The target was a DUF7718 domain-containing protein from Chloroflexota, possibly a single domain of it.

Target sequence: MKERGRILRFVVQLEVYLEDIWTPVTRYDNAHRFVHRDDIRPDGTQIKTPPMAFASNEDAFNFALRDLRVNYSFYIERYRQWKRI

Starting antibody Fv, numbered sequentially along each chain: VH: EVQLQESGPSLVKPSQTLSLTCSVTGDSVADGYWSWIRKFPGNKLEYMGYIKLFDRTDYHPSLKSRISITRDTSKNQHYLQLSSVTTEDTATYYCANGDGDYWGEGTLVTVSA VL: DIVLTQSPATLSVTPGDSVSLSCRASQSVEESLHWYQQKSHESPRLLIKYASTLQSGIPSRFSGSGSGTDFTLSINSVETEDFGMYFCQQVYITPETFGGGTKLEIK

Modelled complex:
């Protein structure tokens, strides 16, 4: 969500295609220039990270995108390991 | 200063739907996330759930079939609905912001025939 | 669900005593544990976020420590205004849960 070309609110979600369905595995969202990540386990429970502070919502959004772009294989493999257990 | 205030009926009959309103001043209900917590007789606290950005919700699994948390940004309010109540739902109900910094005063809701 | 076990259930002290309240989690919650105070007829008041971060407006005689499964809230030189219930809350994994509380009362 934007206002006057600035980011106010965002959700960035990593999904993996498993068993014929796109399955969420991790998600970033912001609140008041803080962002946290939820790691979604196969049973639907979520591990919540402590909030991270940024100078702007744009910085927070770019951090979230970069983290998922760089680390997607780790998040997906961790989800697959949780599912086998 | 952020302030939250619960409102709604104090007595509800079994099988009815409990509906509560949380009125927020000093902050926007559109930002962050907003939660409901209840305290049972005997001082047991239960985190019922919350609503966050884009109306996404997360509910306690034991309540998932009966609970609804919504908001109205134009009134700066968020709401709890709990359907099919029993006497075991008798509790003091609090609304709070998701960080836990601000809580309402709480409202006792009694479920009895 | 993560179970938080608080001990002791009741702690009777004289103003001026120093005390420690325990919260033990059934599995690791890392540092994602909060402490609240609730006095009679009041709503909960957040004292400590994330194990050790003292909240604005909370007296410095309060402190928190611990990580993983074992957490402590310490009150150095208890004052009469400190009597009441204390709850821990884990915010690590859904559903978020609270401990059963410790009652701090005057001896």
């Amino acid at each position: 969500m934007k206002e006057r070309g600035r980011i106010l609110r965002f959700v960035v979600q990593l999904e993996v295609y498993l068993e014929d369905i796109w399955t969420p595995v991790t998600r970033y969202d912001n609140a008041h220039r803080f962002v946290h990540r939820d790691d979604i386990r196969p049973d639907g429970t979520q591990i919540k990270t402590p909030p991270m502070a940024f100078a702007s919502n744009e910085d927070a959004f770019n951090f979230a995108l970069r983290d998922l772009r760089v680390n997607y294989s780790f998040y997906i493999e961790r989800y697959r390991q949780w599912k086998r257990i | 200063e952020v302030q939250l205030q619960e409102s709604g009926p104090s007595l509800v009959k079994p099988s009815q739907t409990l509906s509560l309103t949380c009125s927020v001043t000093g902050d926007s209900v559109a930002d962050g996330y907003w939660s409901w917590i209840r305290k049972f007789p005997g001082n047991k606290l239960e985190y019922m759930g919350y609503i966050k950005l884009f109306d996404r919700t997360d509910y306690h699994p034991s309540l998932k079939s009966r609970i609804s948390i919504t908001r109205d940004t134009s009134k700066n309010q968020h709401y709890l609905q709990l359907s099919s109540v029993t006497t075991e739902d008798t509790a003091t109900y609090y609304c709070a912001n998701g960080d836990g910094d601000y809580w309402g005063e709480g409202t006792l809701v009694t479920v009895s025939a | 669900d993560i179970v938080l076990t608080q001990s002791p259930a009741t702690l009777s002290v004289t103003p001026g005593d120093s005390v420690s309240l325990s919260c033990r989690a059934s599995q690791s919650v890392e540092e994602s544990l909060h402490w609240y105070q609730q006095k009679s007829h009041e709503s909960p008041r957040l004292l400590i976020k994330y194990a050790s971060t003292l909240q604005s407006g909370i007296p410095s005689r309060f402190s928190g420590s611990g990580s993983g499964t074992d957490f402590t809230l310490s009150i150095n030189s208890v004052e009469t205004e400190d009597f009441g219930m204390y709850f821990c809350q884990q915010v690590y994994i859904t559903p978020e849960t609270f401990g059963g509380g410790t009652k701090l009362e005057i001896k």

All structures and binding changes below were computational predictions, not measurements.

Step 1 combined VH G32M with VL S32D and I93L, and predicted affinity fell sharply relative to the starting design, which remained the template. VH G32 had grazed target A31 and H32, VL S32 had grazed target K48 and P50, and VL I93 had packed against target R41, T45 and I47. The variant could not be placed reliably, so the cause was unclear.

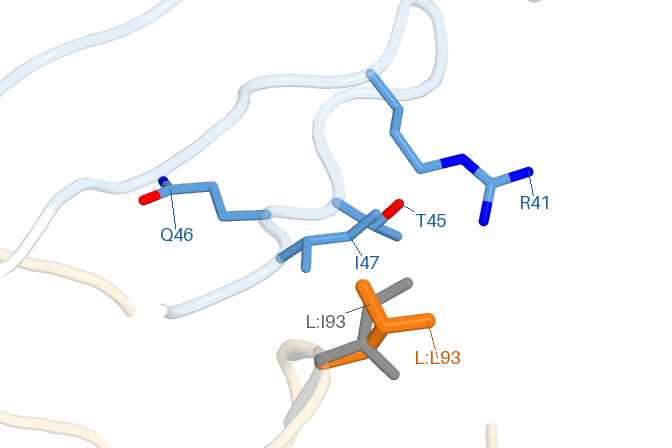
VL I93L overlaid on the template pose near target R41, T45 and I47, with the old side chain gray, the new one orange and target residues blue. Dashes in these pictures mark polar contacts in a single prediction; a bond that most other predictions lack is treated as absent in the text.

In step 2, swapping in VH G32S and VL Y50D left a much weaker predicted binder, with an uncertain pose. VL Y50, in CDR-L2, had rested against target P50 and P51. Aromatic rings pack well on proline, and a small charged aspartate was plausibly a poor replacement.

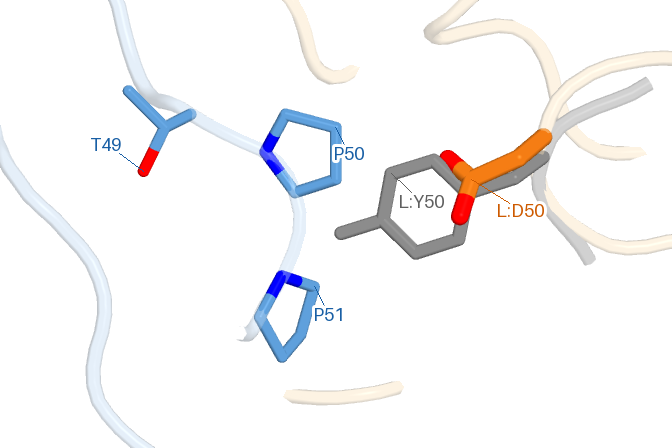
VL Y50D beside target P50 and P51.

The step 3 mutant carried VH K52P, L53S and F54N with VL I93L; predicted binding was greatly diminished. In CDR-H2, K52 had formed salt bridges with target D29 and D38, L53 had packed against target R9 and N30, and F54 had covered target R9, F10 and V11. No dependable pose emerged, but the lost charge and hydrophobic surface could both have mattered.

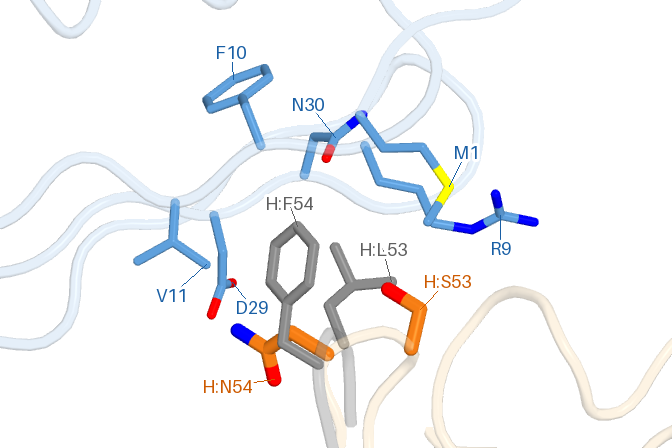
VH F54N and L53S overlaid on the template pose near target R9, F10, V11 and N30.

Following VH Y50H, L53Y and R56G and VL Y50H in step 4, the binder was expected to bind far less tightly. Glycine could not supply the salt bridge from VH R56 to target D29, and histidine offered the target prolines a smaller ring. With the pose unresolved, these explanations remained tentative.

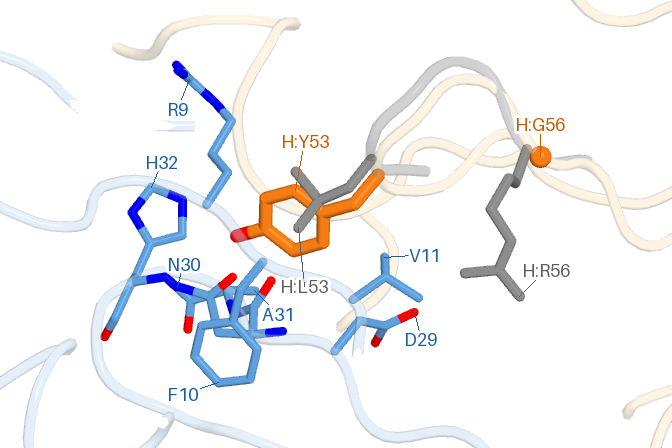
VH L53Y and R56G overlaid on the template pose near target R9, D29 and N30.

Carrying VH D31T, Y33H and F54Y and VL Y50Q in step 5, the binder was predicted to attach less firmly. VH D31 had paired with target R9, and VH Y33 had packed against target H36. Removing that acid and the ring facing the prolines may have contributed, although the new contacts could not be established.

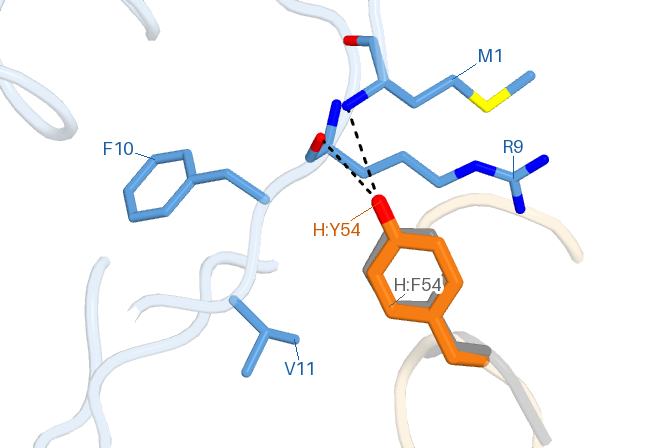
VH F54Y beside target R9, F10 and V11.

For VH Y33Q and F54W in step 6, computed binding was essentially flat, and the template was unchanged. VH Q33 left target H36 and only brushed target K48, VH W54 retained packing against target V11 alone, and VH L53 no longer packed against target N30. The contacts did not explain this tolerance, but it suggested that position 33 needed no ring.

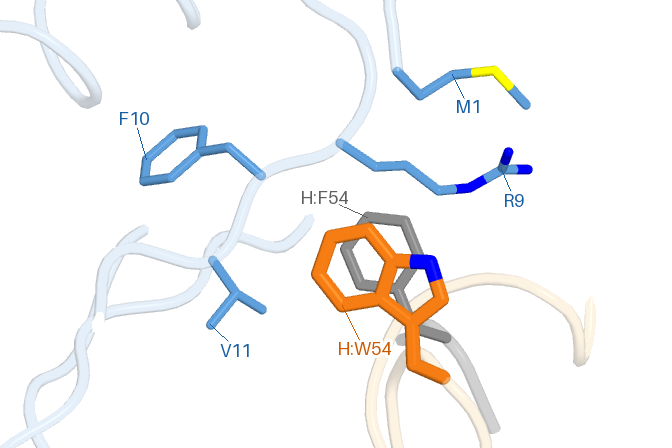
VH F54W beside target R9, F10 and V11.

For the step 7 variant, VH K52R, L53N and D99E, predicted affinity rose. VH N53 still packed against target R9 and added hydrogen bonds to target D29 and to the side chain and backbone of target N30, suggesting that an amide suited this polar strand better than leucine. VH R52 kept the salt bridge to target D29 but not D38, while VH E99 only grazed target A31. Elsewhere, VH Y50 and D58 gained hydrogen bonds to target K48 and Q46, respectively, and VH R56 lost its salt bridge. All three substitutions entered the template.

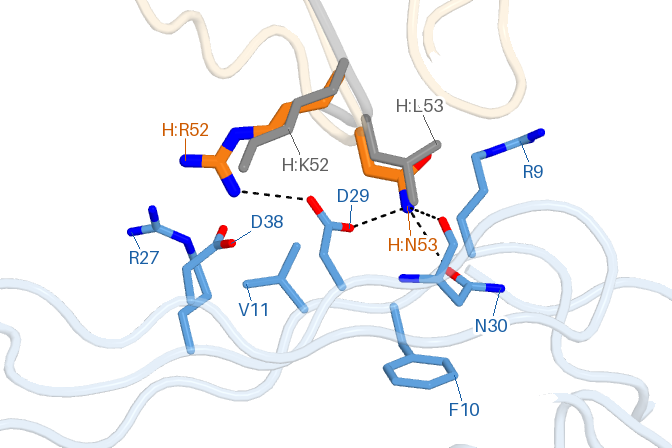
VH L53N and K52R near target R9, D29, N30 and D38.

In step 8, introducing VL S32D and I93S gave a far weaker predicted binder that could not be positioned with confidence. Serine lacked the hydrophobic bulk that VL I93, in CDR-L3, had presented to target I47. However, S32D had also been present in step 1 and could have contributed both times.

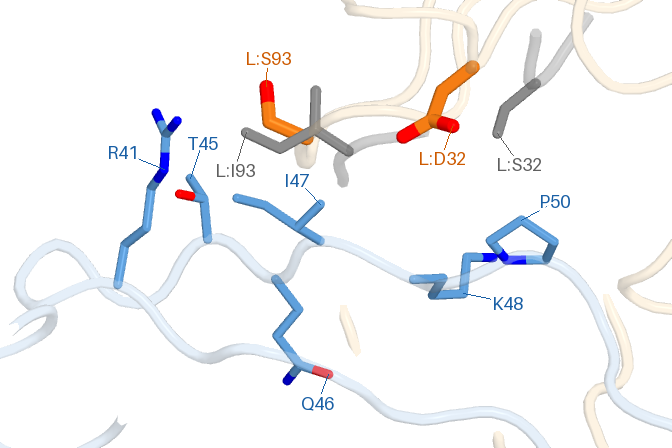
VL I93S and S32D near target T45, I47, K48 and P50.

The step 9 mutant carried VH A30D, D31M, Y33E and G98N; predicted binding was enhanced. In CDR-H1, D30 took over the salt bridge to target R9 from D31, while M31 packed against target H32 and hydrogen-bonded to it through its own backbone. Moving the acid thus appeared to let the loop engage both residues well. VH E33 gave up the tyrosine's hydrogen bonds to target D29 and H36 and packed against target A31, despite the nearby like charge of D29. VH N98 only brushed target K48. VH N53 exchanged its bond to target D29 for one to the target F10 backbone, and VH R56 regained its salt bridge. This variant became the template.

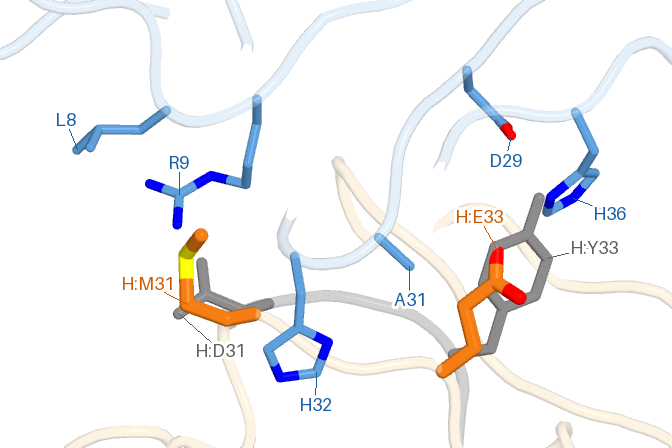
VH D31M and Y33E near target R9, D29, A31, H32 and H36.

Following VH S28D and VL E96F in step 10, the binder was expected to bind more tightly. VL E96 had formed a salt bridge with target K48; F96 packed against that lysine instead, and VH E33 supplied the salt bridge. Lysine has a long aliphatic stem beneath its charge, so a ring and an acid together may have complemented it better. VH D58 lost its bond to target Q46. VH D28 made no persistent contact, though an indirect effect was not excluded. Both substitutions were carried forward.

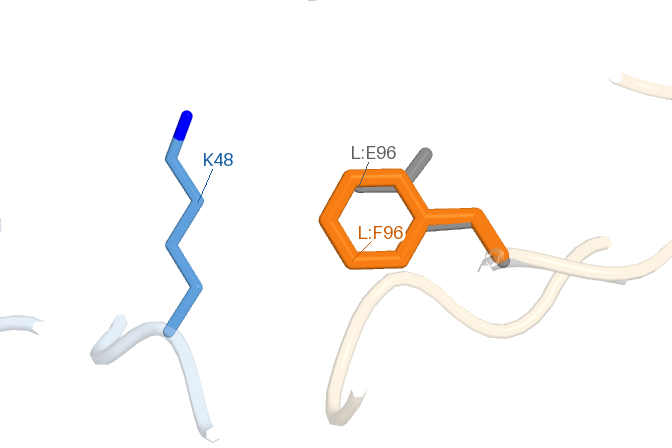
VL E96F beside target K48.

Carrying VH D30L and F54I in step 11, the binder was predicted to attach less firmly than the template. VH L30 reached target M1 but traded the salt bridge to target R9 for a backbone hydrogen bond. VH I54 packed only against target V11, and VH N53 lost its bonds to target N30. Since similarly reduced packing at position 54 had been tolerated in step 6, the polar losses may have mattered more.

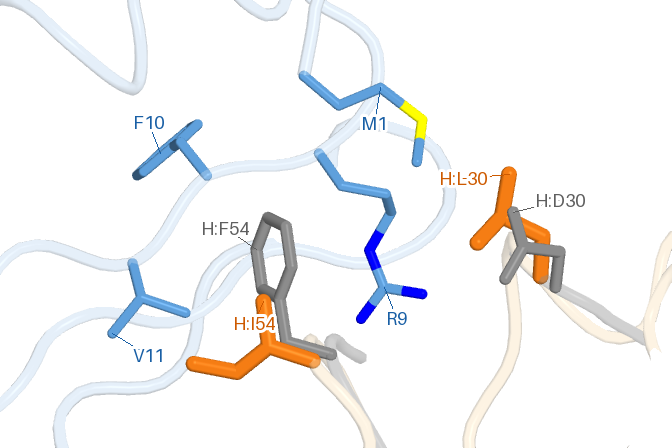
VH F54I and D30L near target M1, R9, F10 and V11.

For VH N53L, R56Q and N98G in step 12, computed binding was sharply down. Restoring leucine kept packing against target R9 but removed the hydrogen bonds to target F10 and N30. VH Q56 hydrogen-bonded to target R27, avoiding a like-charge pairing but forfeiting the salt bridge to target D29. VH G98 made no lasting contact, and VH Y50 lost its bond to target K48. The result again pointed to the polar contacts of CDR-H2.

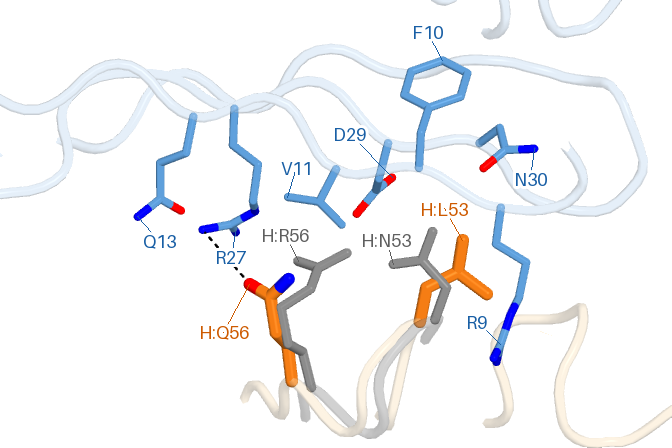
VH N53L and R56Q near target R9, F10, R27, D29 and N30.

For the step 13 variant, VH R52K with VL S32R and I93G, predicted affinity fell steeply. VH K52 preserved the salt bridges that R52 was by then making with target D29 and D38. VL R32 gained a hydrogen bond to the target K48 backbone and packed against target P50. VL G93 lost the packing against target T45 and I47 and may have loosened CDR-L3, making it the likeliest, though unproven, cause.

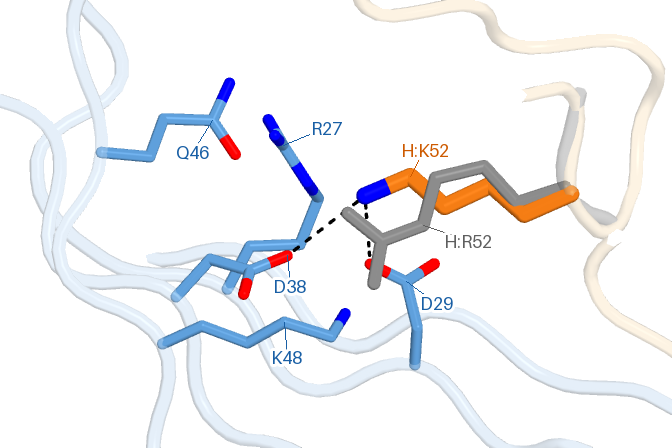
VH R52K near target R27, D29 and D38.

In step 14, swapping in VH M31L and N98K with VL Y92M and I93Y left a much weaker predicted binder with no trustworthy pose. VH M31 had packed against target R9 and H32, and VL Y92 and I93 had both packed against target I47. Reshaping these contacts, or adding a positive charge near target K48, could have been responsible.

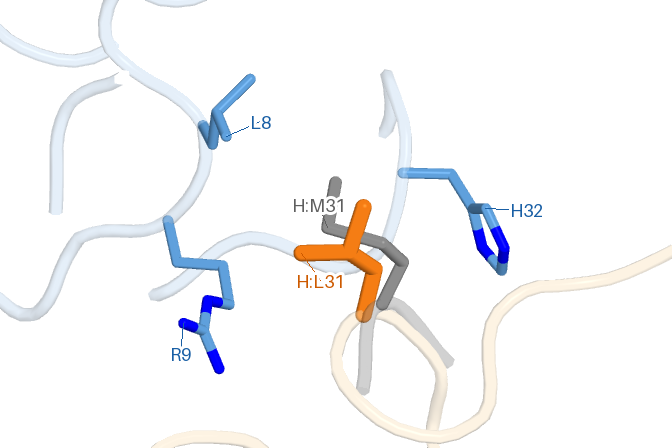
VH M31L overlaid on the template pose near target R9 and H32.

The step 15 mutant carried VH E33I and VL Y92R; predicted binding was greatly diminished, and the pose was uncertain. VH I33 could not form the salt bridge to target K48. VL Y92 had made a backbone hydrogen bond with that same lysine, so arginine there probably brought a like charge close while removing the ring from target I47.

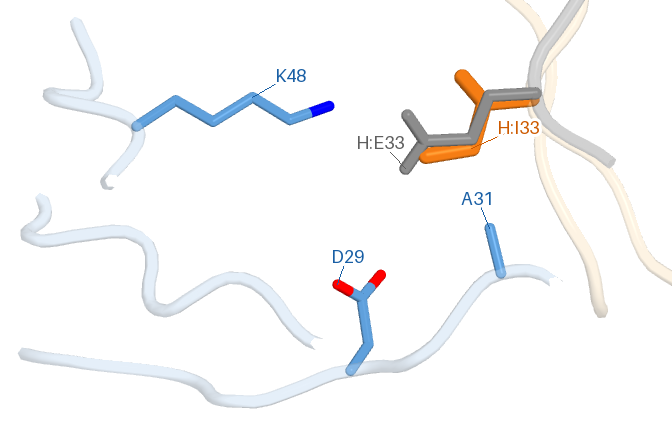
VH E33I overlaid on the template pose near target D29, A31 and K48.

Following VH D30W, G32S, Y50Q and F54A in step 16, the binder was expected to bind less tightly. VH W30 packed against target L8 and R9 without a salt bridge, and VH S32 gained a hydrogen bond to target H32. VH Q50 and A54 both lost steady contact with the target, and VH N53 again lost its bonds to target N30. As in step 11, added hydrophobic contact at position 30 apparently did not offset the losses.

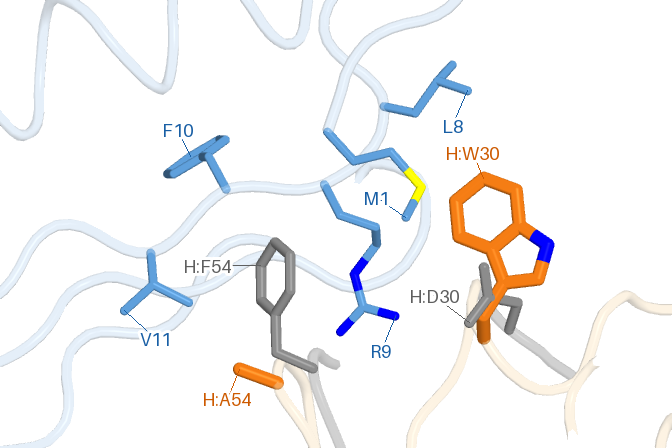
VH D30W and F54A near target L8, R9, F10 and V11.

Carrying VH Y50E and VL V91K in step 17, the binder was predicted to attach less firmly. VH E50 replaced the tyrosine's hydrogen bond to target K48 with a salt bridge, but VH E33 lost its own, so the pairing merely moved. VL K91, like the valine, only grazed target K48, and its positive charge may have been unfavorable there.

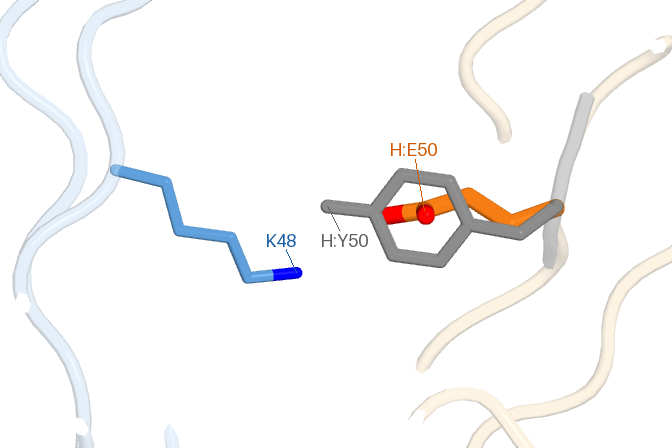
VH Y50E beside target K48.

For VH G32H with VL Y50N, I93Q and F96D in step 18, computed binding was far down. VH H32 packed against target H32, but neighboring VH M31 lost its packing against target R9 and its hydrogen bond to the target H32 backbone. VL N50 scarcely reached target P50, while VL Q93 and D96 exchanged packing for a hydrogen bond to target R41 and a salt bridge to target K48, respectively. The new polar contacts seemingly could not replace the hydrophobic ones.

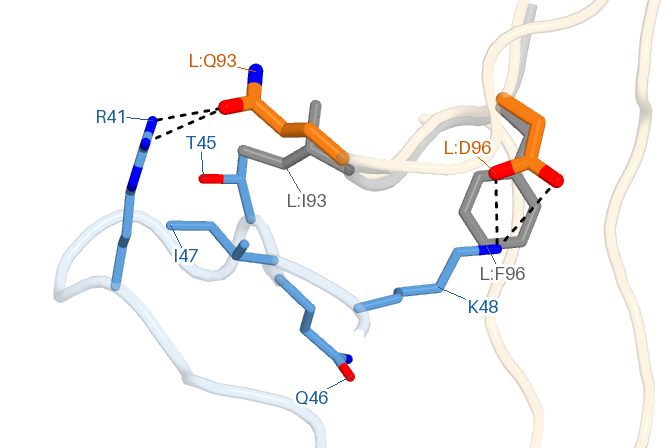
VL I93Q and F96D near target R41, T45, I47 and K48.

The best design was the step 10 template, predicted to bind far better than the start and with a confidently modelled interface. It carried VH S28D, A30D, D31M, Y33E, K52R, L53N, G98N and D99E, and VL E96F.

Final sequence: VH: EVQLQESGPSLVKPSQTLSLTCSVTGDDVDMGEWSWIRKFPGNKLEYMGYIRNFDRTDYHPSLKSRISITRDTSKNQHYLQLSSVTTEDTATYYCANNEGDYWGEGTLVTVSA VL: DIVLTQSPATLSVTPGDSVSLSCRASQSVEESLHWYQQKSHESPRLLIKYASTLQSGIPSRFSGSGSGTDFTLSINSVETEDFGMYFCQQVYITPFTFGGGTKLEIK

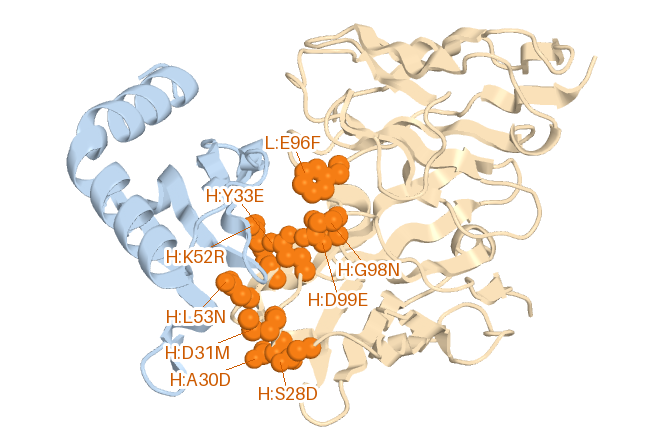
The final complex, with the target pale blue, the binder pale orange and side chains that differ from the start as orange spheres.

Because substitutions were always combined, positional preferences remained inferences. On VH, the predictions favored an acid at 30 for target R9, methionine at 31 against target H32, basic residues at 52 and 56 for target D29 (52 also reaching D38), an amide at 53 for target F10 and N30, and a large aromatic at 54 over target V11. Target K48 was best served by an acid at VH 33, tyrosine at VH 50 and a ring at VL 96. The rest of the VL interface favored tyrosine at 50 against target P50 and P51, tyrosine at 92 and isoleucine at 93 against target I47, and hydrogen bonds from T94 to the target Q46 backbone. The predictions disfavored variants that made these VL packing residues small or polar, replaced VL I93 even with leucine, removed the acid facing target R9, or added positive charge near target K48.